The target is an Lrp/AsnC family transcriptional regulator from Alphaproteobacteria.

Target sequence: MIKGIIEGYSLRLTPSYSENQVQAHLLVTLGPKYTASVQSLLRRIPEVRTIYSVSGNFDMIVMVEACSIKRLDAVIDEVGALDGVERTLSSLFLSTRLNR

Starting nanobody (VHH), numbered sequentially along the chain: QVQLQESGGGLVQAGGSLRLSCAASGITFRGNYIAWYRQTPGKQRERIAIILRLGRISYVDSVKGRFTISRDDAKNTMYLQMNSLIPEDTAVYYCNLKERAGPYSENFWGRGTQVTVSS

All structures and binding effects here are computed predictions, and none has been checked by experiment.

## Trial 1: positions 104 to 106

Y104->V, S105->Q and E106->N, all in the binder's CDR3, leave predicted affinity about the same. The starting design has no reliable placement on the target, so there are no old contacts to compare. In the variant, Q105 rests against target G80 and forms a backbone-to-backbone hydrogen bond with target T88. V104 only grazes the target strand at R87, T88 and L89, and N106 brushes R87. These contacts bring no clear gain, and the starting design remains the incumbent.

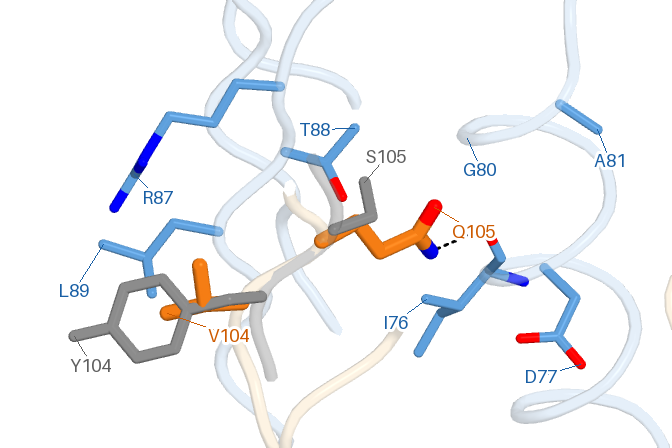
S105->Q and Y104->V near target G80, R87, T88 and L89, with old side chains in gray, new ones in orange and target residues in blue. Dashes in these pictures mark polar contacts in a single prediction; the text counts only contacts that most of the models share.

## Trial 2: isoleucine at 100

R100->I in CDR3 is predicted to impair binding. A long, positively charged side chain becomes a branched hydrocarbon that cannot form salt bridges. Neither version docks convincingly, so the loss cannot be traced to a contact.

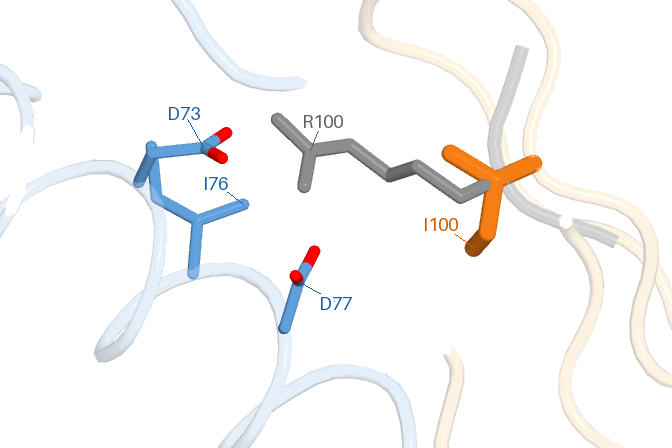
R100->I beside target D73, I76 and D77.

## Trial 3: positions 33, 52 and 53

With Y33->F in CDR1 and L52->Y and R53->T in CDR2, the modelled interaction gets weaker. The binder gives up a hydroxyl at 33, gains an aromatic ring at 52 and loses a charge at 53. Its placement stays uncertain, and no single substitution can be blamed.

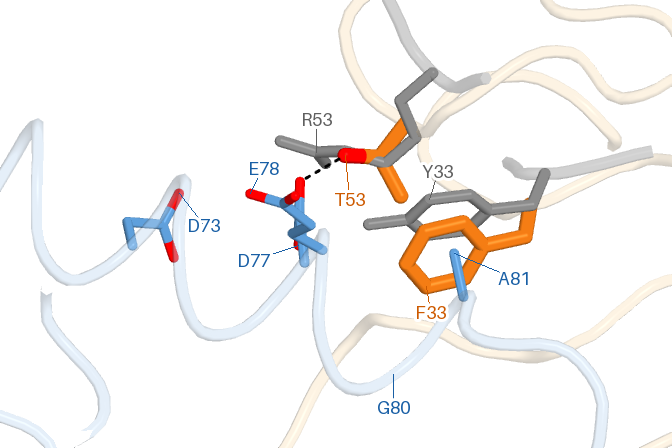
Y33->F and R53->T with target D73, D77, E78, G80 and A81.

## Trial 4: glycine at 105

S105->G in CDR3 gives lower predicted affinity. Glycine removes the hydroxyl and frees the backbone, which might make the loop costlier to order, but there is no dependable bound structure to support that idea.

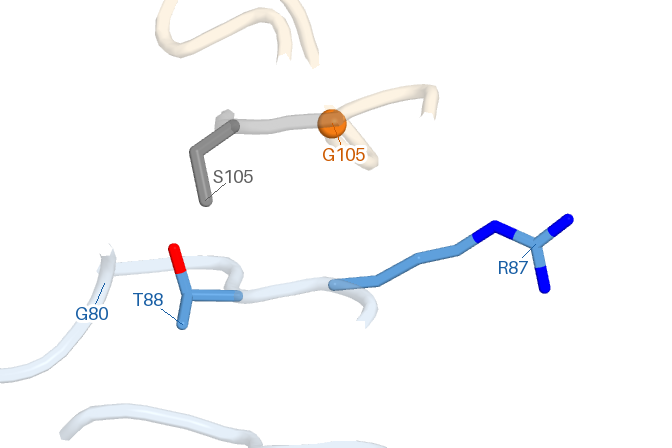
S105->G near target G80, R87 and T88.

## Trial 5: tryptophan at 100

After R100->W, predicted binding is essentially unchanged, and the incumbent keeps its arginine. Tryptophan removes the same CDR3 charge as isoleucine without the same penalty, so charge alone seems not to explain this position in the starting design. The binding mode remains unresolved.

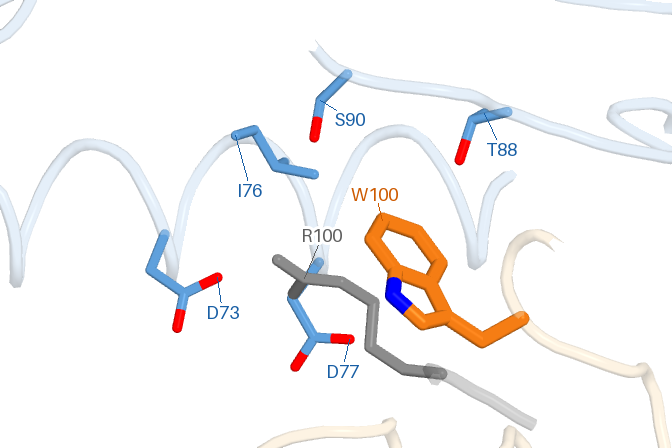
R100->W among target D73, I76, D77, T88 and S90.

## Trial 6: asparagine at 105

S105->N makes the modelled interaction weaker. Asparagine keeps this CDR3 position polar and neutral while replacing the hydroxyl with a larger amide. No trustworthy contacts are available to explain the cost.

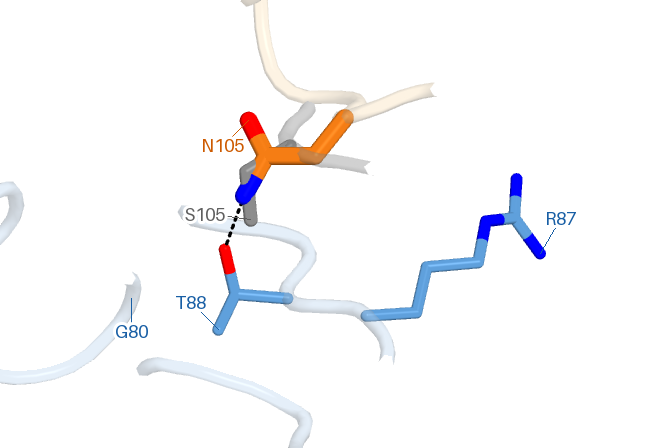
S105->N alongside target G80, R87 and T88.

## Trial 7: positions 50, 53 and 98

Combining I50->V and R53->H in CDR2 with K98->A in CDR3 is predicted to impair binding. The set trims a hydrophobic side chain and replaces two positively charged ones. Lost charge could matter, but the nanobody still has no settled orientation and the three effects cannot be separated.

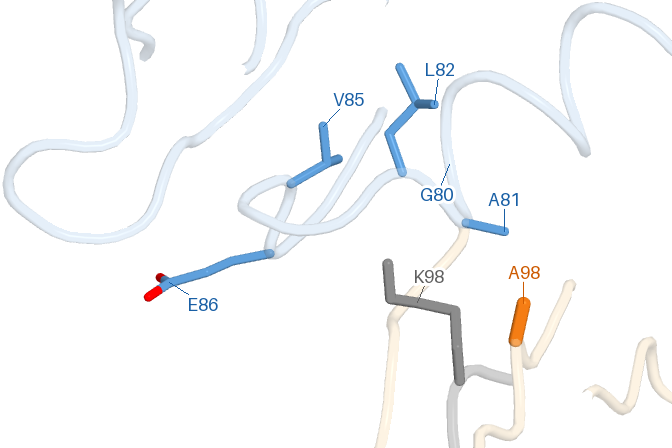
K98->A with target G80, A81, L82, V85 and E86.

## Trial 8: positions 33, 103 and 107

Y33->W in CDR1, together with P103->E and N107->D in CDR3, makes no appreciable difference to predicted affinity. A larger ring and two new acidic groups do not produce a well-defined complex, and the starting design stays the incumbent.

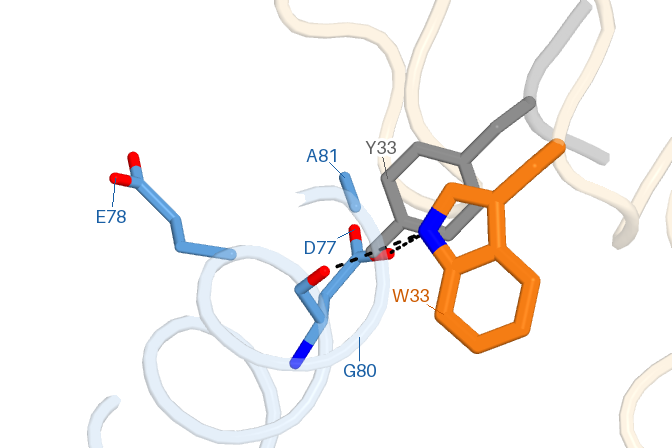
Y33->W near target D77, E78, G80 and A81.

## Trial 9: lysine at 105

With S105->K, predicted affinity is lower. Glycine, asparagine and lysine have now each fared worse than serine at this CDR3 position. They differ widely in size and charge, and without a reliable pose no shared cause is evident.

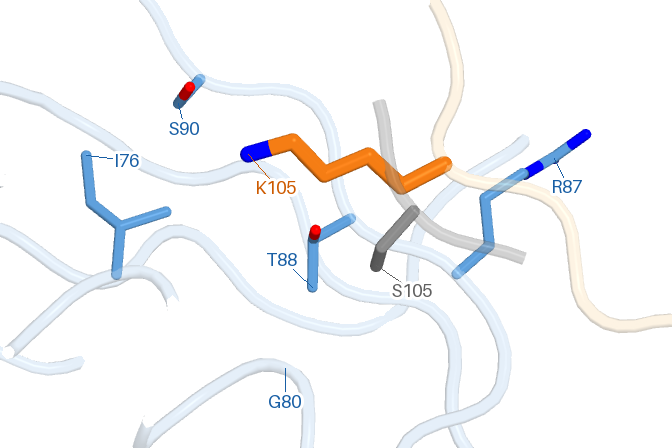
S105->K among target I76, G80, R87, T88 and S90.

## Trial 10: glutamine at 53

R53->Q in CDR2 weakens the modelled interaction. This isolates a position previously changed only in combinations. All three variants lacking this arginine do worse, suggesting that its charge or reach is useful, although the docking is too uncertain to identify a partner.

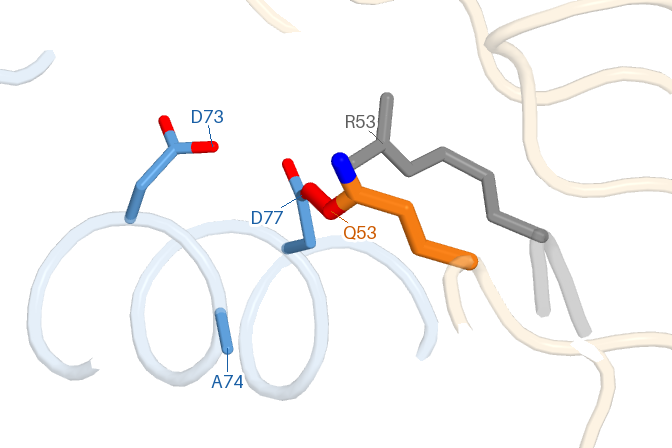
R53->Q beside target D73, A74 and D77.

## Trial 11: phenylalanine at 103

P103->F in CDR3 is predicted to improve binding, and the variant becomes the incumbent. The nanobody now takes a defined pose, with F103 lying against target I76 and S90 and its backbone hydrogen bonded to that of S90.

Proline restricts the backbone and has no amide hydrogen to donate, so replacing it may help the loop pair with the target while the ring covers a hydrophobic spot. Removing proline is apparently not always enough, since the combination in trial 8 also does so.

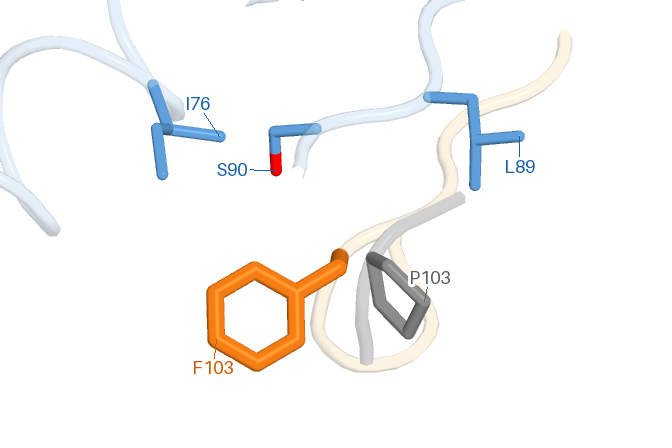
P103->F with target I76, L89 and S90.

## Trial 12: threonine at 100

On the new incumbent, R100->T makes predicted affinity much lower. Binder R100 forms salt bridges with D73 and D77 on the target helix, hydrogen bonds to the D73 backbone and leans against I76 and D77. With threonine, the defined pose disappears. A short, neutral side chain probably cannot reach or complement these acids, which suggests that R100 anchors this particular arrangement. The arginine stays.

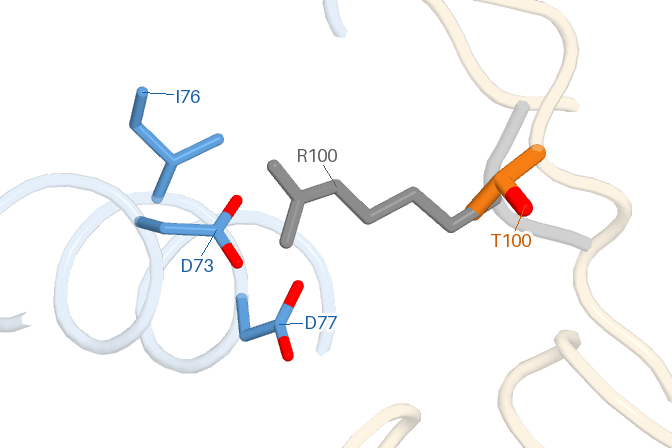
R100->T next to target D73, I76 and D77.

## Trial 13: positions 33 and 52

Y33->W in CDR1 plus L52->Y in CDR2 makes the modelled interaction stronger, and both are carried forward. Binder Y33 touches only target A81, whereas the larger W33 spans D77 and A81. Binder L52 has no consistent partner, but Y52 also reaches A81. Meanwhile, binder K98 trades its contact with target A81 for one with G80 and gains a hydrogen bond to the G80 backbone.

Alanine's small side chain plausibly lets broad rings settle close to the helix. The credit belongs to the pair, and context seems important, because each substitution appears in an earlier combination that brings no gain.

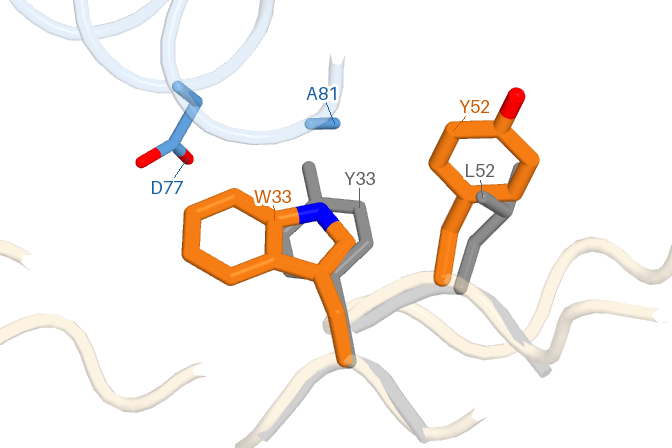
Y33->W and L52->Y with target D77 and A81.

## Trial 14: positions 98 and 103

The CDR3 pair K98->R and F103->E is predicted to impair binding, so the incumbent stands. Binder K98 hydrogen bonds to the backbones of target G80 and V85. R98 keeps the G80 bond and lies along D77, G80 and A81, but loses the V85 bond. E103 preserves backbone pairing with target S90 while giving up the ring's contact with I76.

Elsewhere, binder W33 loses target A81, and framework Y37 loses its hydrogen bond to target D83. Gains such as a salt bridge from binder R53 to target D73 evidently do not compensate. Either substitution could be responsible.

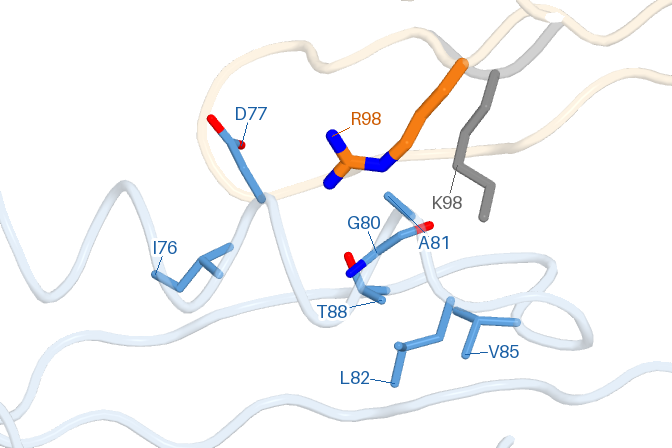
K98->R amid target D77, G80, A81, L82 and V85.

## Trial 15: positions 33, 103 and 104

With W33->F in CDR1 and F103->A and Y104->L in CDR3, predicted affinity is lower, and none is kept. F33 retains target A81 but no longer reaches D77. A103 maintains the backbone pairing with target S90 but loses I76. L104 touches target R87 as well as the tyrosine's partner, L89, while binder S105 loses hydrogen bonds to target T88.

Shrinking three aromatic side chains probably leaves less surface covered. As in trial 14, the decline accompanies loss of the I76 contact, though neither trial isolates it.

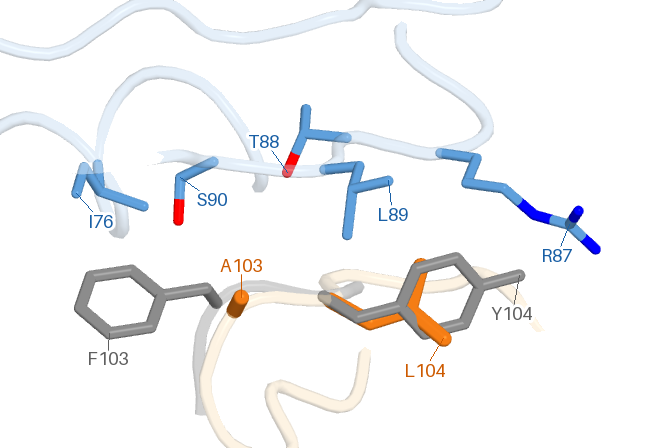
F103->A and Y104->L near target I76, R87, T88, L89 and S90.

## Trial 16: positions 100, 103 and 105

R100->K, F103->E and S105->L, all in CDR3, make the modelled interaction much stronger, and this variant becomes the incumbent. The pose shifts, and all three positions change partners.

Where R100 engages target D73, I76 and D77, K100 hydrogen bonds to target T88. Position 103 moves its backbone pairing from target S90 to T88, and its new carboxylate forms a salt bridge with target R87. Position 105 likewise moves its pairing from target T88 to E86, with the leucine nestled against G80, V85 and E86. The loop has thus slid two residues along the target strand, a step that preserves the direction in which strand side chains face.

Binder W33 gains hydrogen bonds to target D77 and contact with G80. In the framework, Q44 and R45 lose contacts with target Y34, and R47 no longer rests against target D83.

The new register may explain why glutamate at 103 suits this design after bringing no gain in trials 8 and 14: here it has a positively charged partner. Leucine also offers a branched hydrophobic surface that the other residues tried at 105 lack. Still, the gain can only be assigned to the three together.

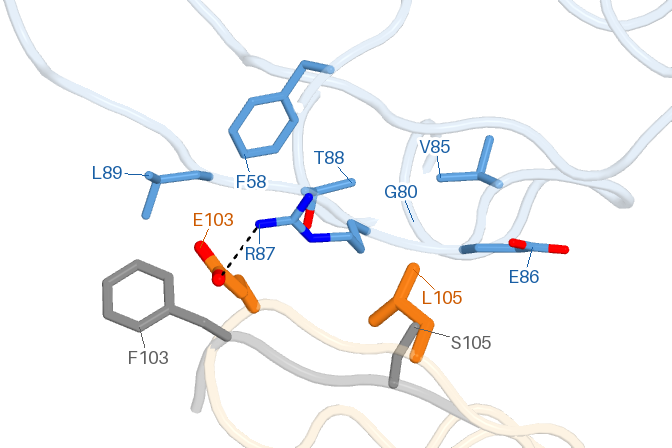
S105->L and F103->E, with the old binder laid onto the new pose, near target G80, V85, E86, R87 and T88.

## The resulting design

The best design overall comes from trial 16, with predicted affinity much higher than at the start. It carries Y33->W, L52->Y, R100->K, P103->E and S105->L.

Final sequence: QVQLQESGGGLVQAGGSLRLSCAASGITFRGNWIAWYRQTPGKQRERIAIIYRLGRISYVDSVKGRFTISRDDAKNTMYLQMNSLIPEDTAVYYCNLKEKAGEYLENFWGRGTQVTVSS

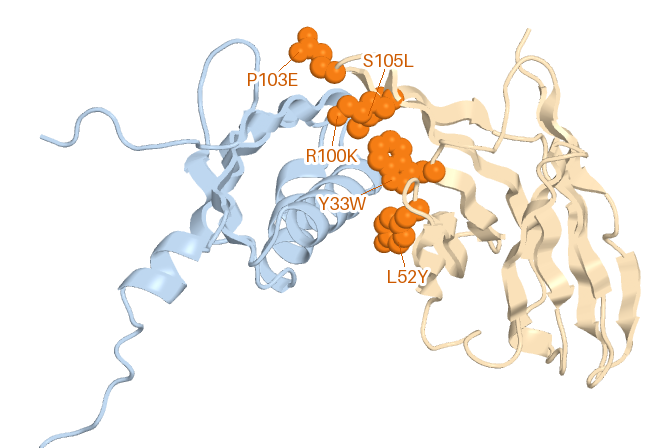
The whole final complex, with the target in pale blue, the binder in pale orange and side chains that differ from the start as orange spheres.

The predictions favor a binder that covers the target helix from D73 to A81 while pairing CDR3 with the neighbouring strand. On the helix, they favor large aromatics at binder positions 33 and 52, lying over target D77, E78, G80 and A81. CDR2 adds backbone hydrogen bonds from R53 and L54 to target D77, and a salt bridge from R56 to target E78.

Where the helix ends, lysine at binder position 98 appears well suited to the backbone carbonyls of target G80, L82 and V85. Framework Y37 and R47 hydrogen bond to target D83 and the A81 backbone, respectively. Along the strand, the favored combination is binder K100 bonding to target T88, acidic E103 and aromatic Y104 against target R87, and hydrophobic L105 by target G80 and V85, with backbone pairing to E86 and T88.

The models argue against replacing binder R53, against the tested combinations that replace K98 or shrink the aromatics, and against glycine, asparagine or lysine alone at 105 in the starting design. Preferences at 100 and 103 appear to depend on the pose: R100 goes with F103, where threonine at 100 is very costly, while K100, E103 and L105 are best carried as a set.